A phenylalanine on one helix of a bacterial DUF4911 domain-containing protein marks this site, which also takes in a short loop and a second helix. The binder is a nanobody, numbered sequentially rather than by an antibody scheme.

Target sequence: MIFKLIDDNKKVKMVKKYYKLKRKDISIIQFIIEGYEGMATVTTTDPRAAIIQVSIIPDFLSEIKNVINDLKNKYQMEEINYPEKQQQV

Starting nanobody: QVQLQESGGGLVQPGGSLRLSCAASGRTISNMDASWFRQAPGKEREFVAVAERRGGRTFYADSVQGRFTVSRDDAKNTVYLQMNSLKPEDTAVYYCAILEIRPGGRFNVYWGQGTQVTVSS

Every structure and binding outcome here comes from prediction, and none from experiment. The nanobody starts with framework and CDR residues around the target's F31, and CDR3 reaching across to the target's second helix. Each variant is compared with the parent, the best design so far.

## F107L

Is F107L a gain, a loss or neutral for binding? A large predicted loss. In the parent, CDR3's F107 rests against target I32, V67, D70 and L71, bridging both helices. With leucine, no reliable pose emerges. It is still hydrophobic, so the size or flat shape of the ring probably matters.

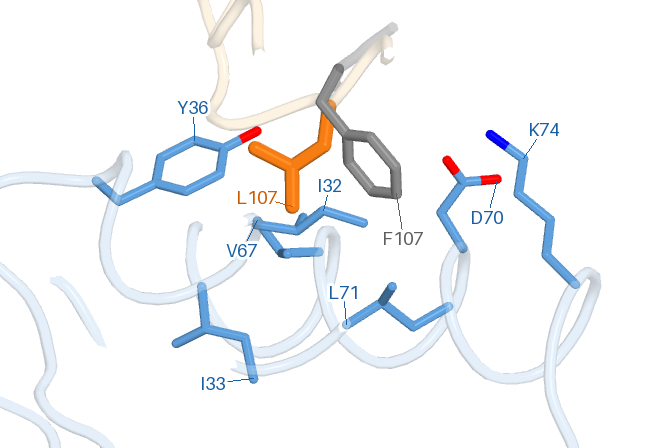
F107L laid onto the parent's pose near target I32, V67 and L71, with the old side chain gray, the new one orange and target residues blue. The close-ups each come from a single predicted structure, whose polar contacts are dashed; some don't hold up in repeat predictions, and the text doesn't count them.

## D33E

How does D33E compare with the parent in affinity? It is predicted to fall short. CDR1's D33 only grazes target F31 and G35. The longer glutamate reaches F31 but comes close to target E37, and repulsion between the acids likely outweighs the added packing.

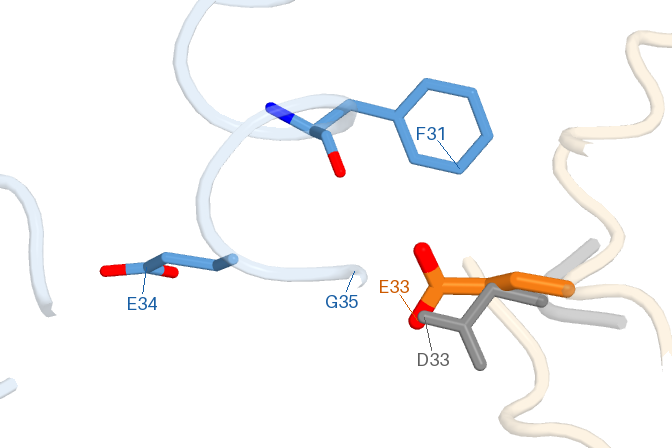
D33E beside target F31, E34 and G35.

## S35N

Does S35N leave binding better or worse? Worse, as modelled. CDR1's S35 sits against target F31, whereas asparagine hardly meets it. Binder F107 gains a backbone hydrogen bond to target K74, but the larger polar side chain seems a poor neighbor for the F31 ring.

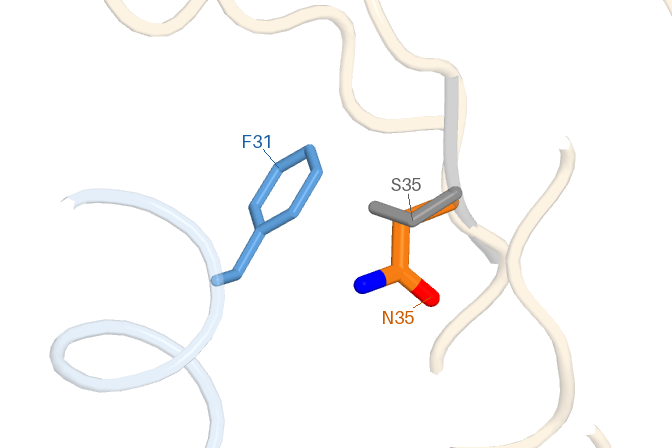
S35N beside target F31.

## G105S

Would G105S count as a gain, a loss or neutral? Neutral, by prediction. This CDR3 replacement gives up a backbone hydrogen bond with target V67 for bonds to Y36 and E63 and packing against E63 and N66. Binder G104 loses its bond to N66, and the trades appear to cancel. The starting design remains the parent.

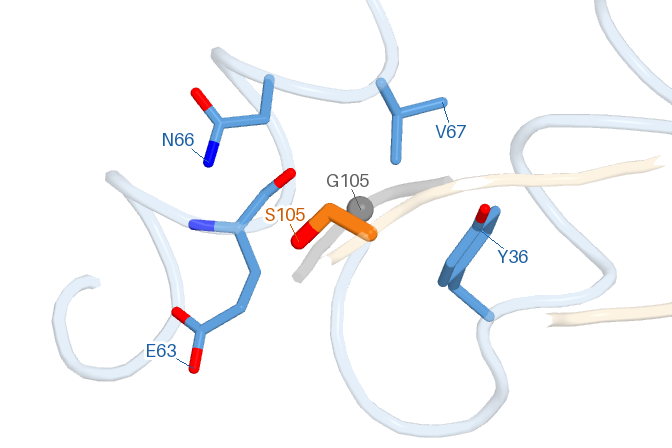
G105S among target Y36, E63, N66 and V67.

## E52R

Where does E52R stand against the parent? It is predicted to outperform it. CDR2's E52 holds a negative charge near target E37. Arginine removes that likely repulsion and hydrogen-bonds to the backbone of target E34. This variant becomes the parent.

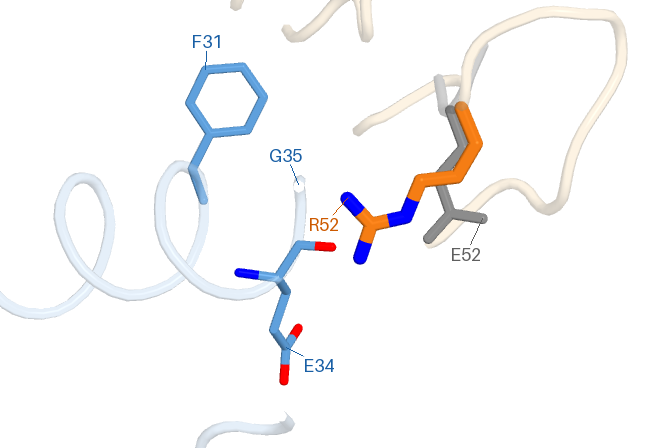
E52R near target F31, E34 and G35.

## S35R

Is binding better or worse with S35R? Far worse, in the prediction. Arginine keeps serine's contact with target F31 and adds a salt bridge to target E34, but binder V50 loses its hold on F31. A bulky side chain here probably disturbs the packing around the ring.

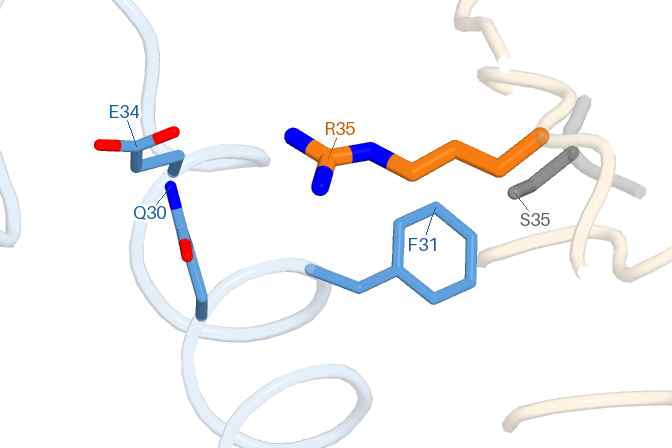
S35R beside target Q30, F31 and E34.

## R53I/L99E/F107R

Do R53I/L99E/F107R add up to a gain, a loss or no change? A large computed loss, with no trustworthy pose. In the parent, CDR2's R53 bonds to the backbone of target G35, while CDR3's L99 covers target F31 and I32 and F107 spans the helices. Putting two charges on this hydrophobic surface is plausibly costly, though no single replacement can be blamed.

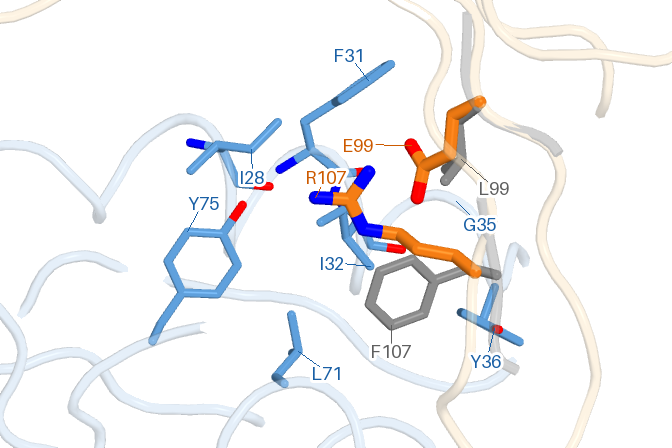
F107R and L99E laid onto the parent's pose near target F31, I32 and L71.

## G105S with R52 in place

How does G105S compare with a parent that now carries R52? The predicted affinities match closely. Serine again trades the bond to target V67 for contacts with Y36, E63 and N66, and binder G104 again releases N66. Glycine stays.

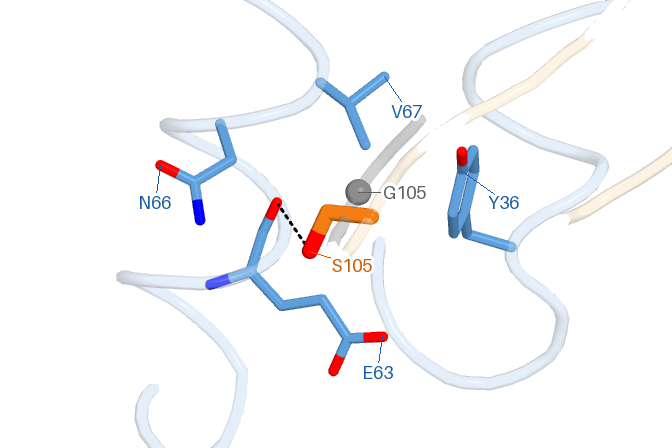
G105S with target Y36, E63, N66 and V67.

## L99S

With L99S, does the nanobody hold the target more tightly or less? Less tightly, as computed. CDR3's leucine touches both target F31 and I32, but serine reaches only F31. New contacts from binder F47, R102 and G104 apparently cannot make up for the lost hydrophobic cover.

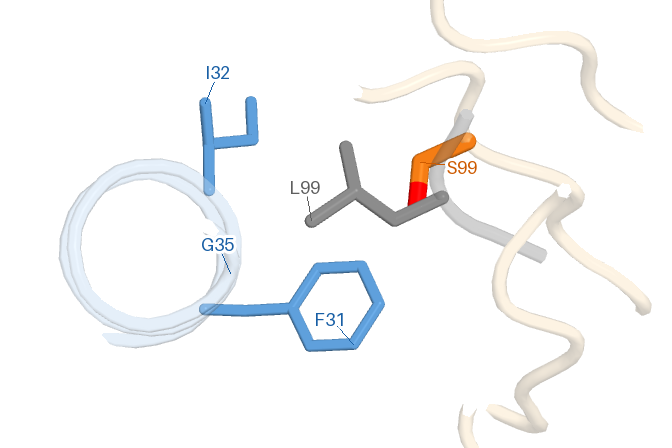
L99S near target F31, I32 and G35.

## R52L/R102G/F107L

Is R52L/R102G/F107L a gain, a loss or neutral? A large predicted loss, leaving no dependable pose. The variant removes the arginine that bonds to target E34, a CDR3 arginine that brushes target Y36, and the ring between the helices. F107L alone had a similar effect and may be explanation enough.

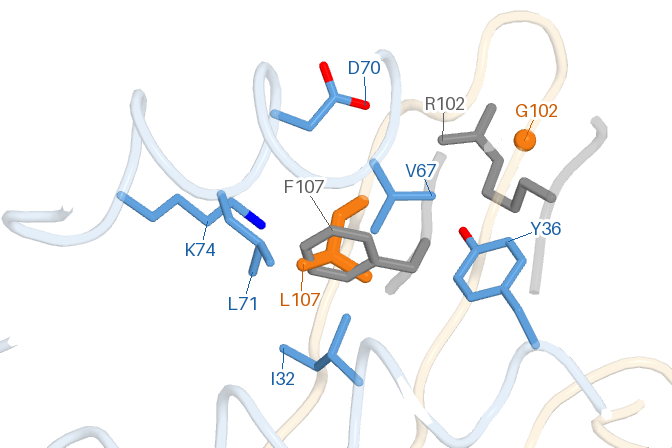
F107L and R102G near target I32, Y36, V67 and L71.

## V109E

How does V109E measure up to the parent? It is predicted to be a close match. CDR3's valine lies against target I32, while glutamate instead makes a salt bridge with target K74 and a hydrogen bond to Y75. Binder E44 and R45 also pick up contacts. These gains seem only to offset the lost packing, and valine stays.

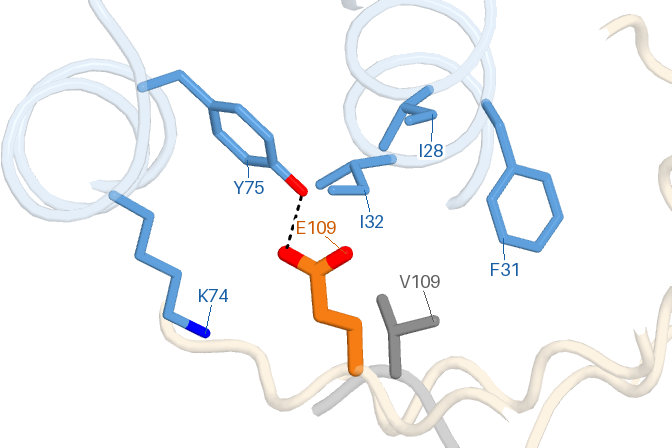
V109E near target I32, K74 and Y75.

## S35A

Does S35A leave binding better or worse? Better, as modelled. Both side chains sit against target F31, so the contacts alone do not explain it. Alanine probably suits the ring by staying small while shedding a polar hydroxyl. The parent now carries S35A/E52R.

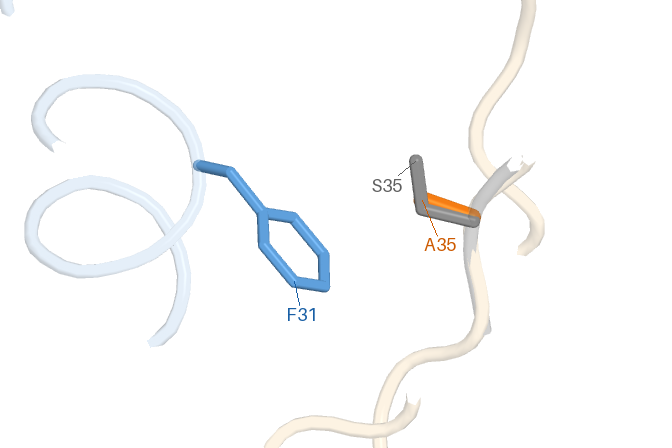
S35A beside target F31.

## R106S

Should R106S be called a gain, a loss or neutral? A predicted loss. This CDR3 position keeps its backbone hydrogen bond to target Y36, leaving no contact change to explain the result. Arginine's charge may help at a distance on this acidic surface.

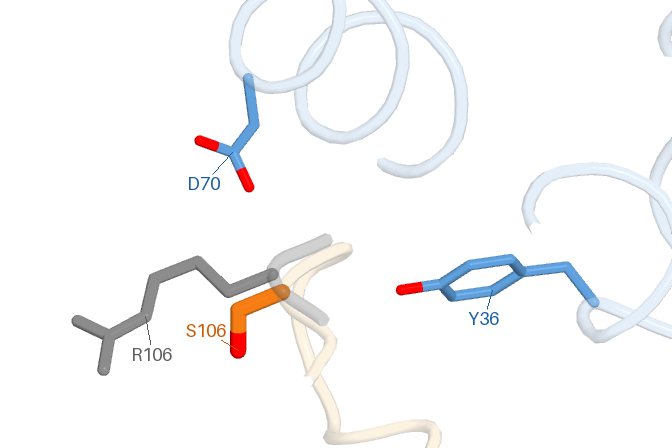
R106S near target Y36 and D70.

## L99G

How does L99G compare with the parent? It is predicted to fall far short. Glycine loses target I32 and scarcely reaches F31. Framework F37 also lets go of target S27 and F31, though binder F47 picks up S27. Removing the side chain likely leaves a hollow that unsettles neighboring packing.

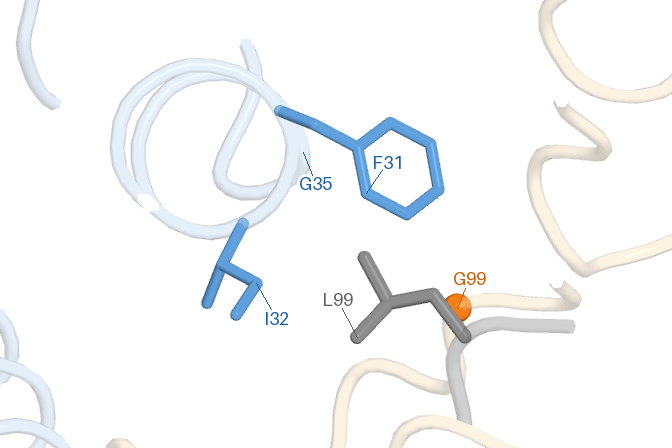
L99G near target F31, I32 and G35.

## I101E

Is binding better or worse with I101E? Much worse, by prediction. CDR3's isoleucine lies across target G35 and Y36. Glutamate keeps Y36 and bonds to its backbone, but cedes G35 to binder L99. A partly buried charge near the target's acidic residues probably costs more than that bond returns.

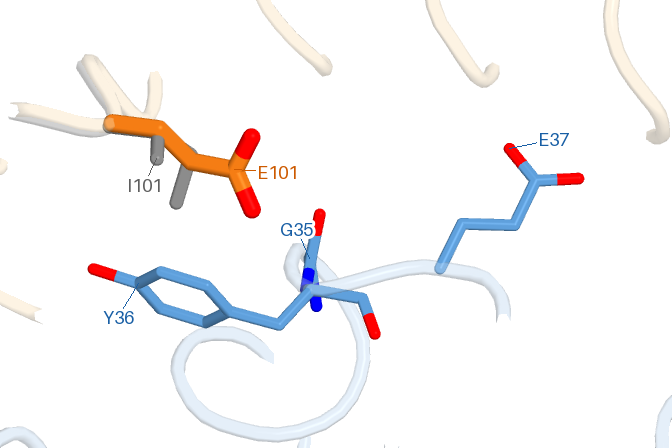
I101E beside target G35, Y36 and E37.

## D33T/G104R/R106S

Is D33T/G104R/R106S a gain, a loss or neutral? A computed loss. Binder T33 barely meets target F31, R104 lacks glycine's backbone bond to target N66, and S106 keeps the bond to target Y36. Binder A97 gains contact with F31. R106S was unfavorable alone, so the other two need not be at fault.

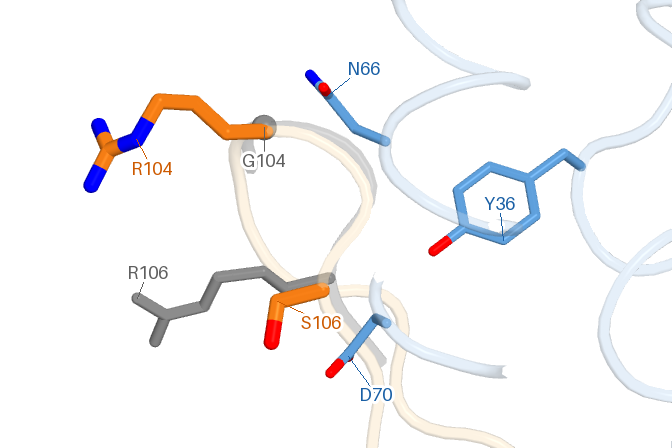
R106S and G104R near target Y36, N66 and D70.

## R52Q

Where does R52Q stand against the parent? The two are closely matched in predicted affinity. In this parent, R52 forms a salt bridge with target E37, whereas glutamine makes no lasting contact. The earlier gain therefore probably owes more to removing glutamate than to arginine's own bonds. Arginine stays.

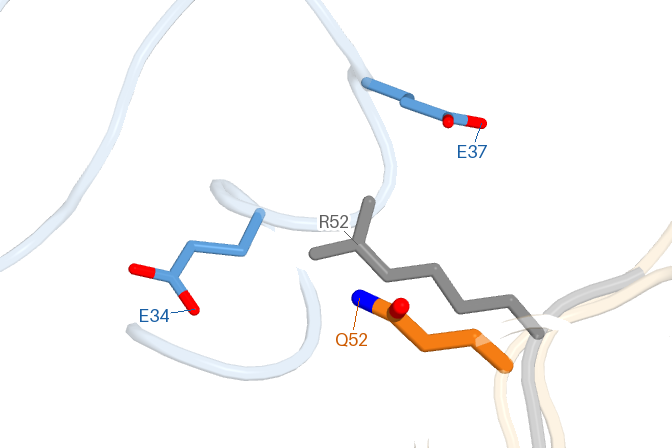
R52Q near target E34 and E37.

## A34P/G104R/G105H

Does A34P/G104R/G105H leave binding better or worse? Better, as predicted. Position 34 in CDR1 has no steady target contact before or after, and R104 gives up glycine's bond to target N66. H105 trades the bond to target V67 for a backbone bond to Y36, plus a hydrogen bond and packing with N66. Binder R45 gains a backbone bond to target S27, while F107 loses V67. Histidine may anchor CDR3 and proline may stiffen CDR1, but no variant isolates either. All three replacements are kept.

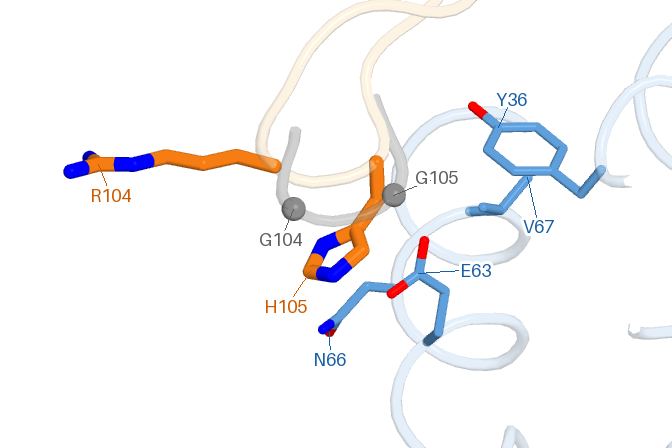
G105H and G104R among target Y36, E63, N66 and V67.

## What the target wants

The best design carries A34P/S35A/E52R/G104R/G105H. It has a confidently modelled interface and is predicted to bind far better than the start.

Final nanobody: QVQLQESGGGLVQPGGSLRLSCAASGRTISNMDPAWFRQAPGKEREFVAVARRRGGRTFYADSVQGRFTVSRDDAKNTVYLQMNSLKPEDTAVYYCAILEIRPRHRFNVYWGQGTQVTVSS

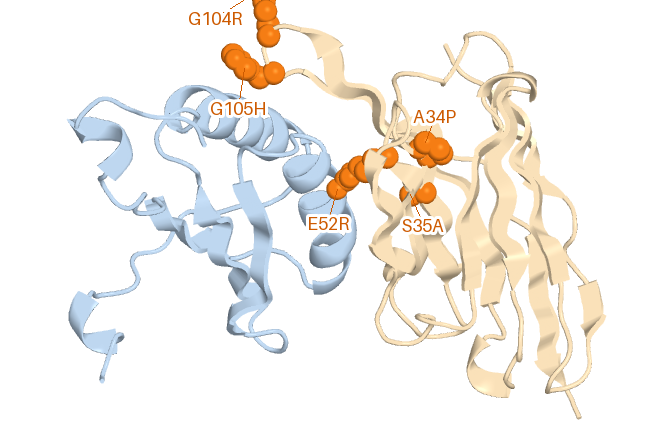
The final complex, with the target pale blue, the binder pale orange and side chains that differ from the start as orange spheres.

The predictions favor hydrophobic cover over target F31 and I32: leucine at binder 99, a small nonpolar residue at 35, and a phenylalanine at 107 reaching from I32 to L71. Isoleucine at binder 101 suits target G35 and Y36. Binder F37, V50 and W111 complete the packing, though none is tested by replacement.

At the rim, the predictions favor arginine or glutamine over glutamate at binder 52, and arginine over serine at 106. Binder positions 105 and 109 tolerate polar side chains that find partners. The changes to avoid are shrinking binder 99 or 107, enlarging 35, and placing glutamate at 33 or 101, near the target's acidic E34 and E37. A new salt bridge or hydrogen bond is not expected to repay disturbed packing at the center of this site.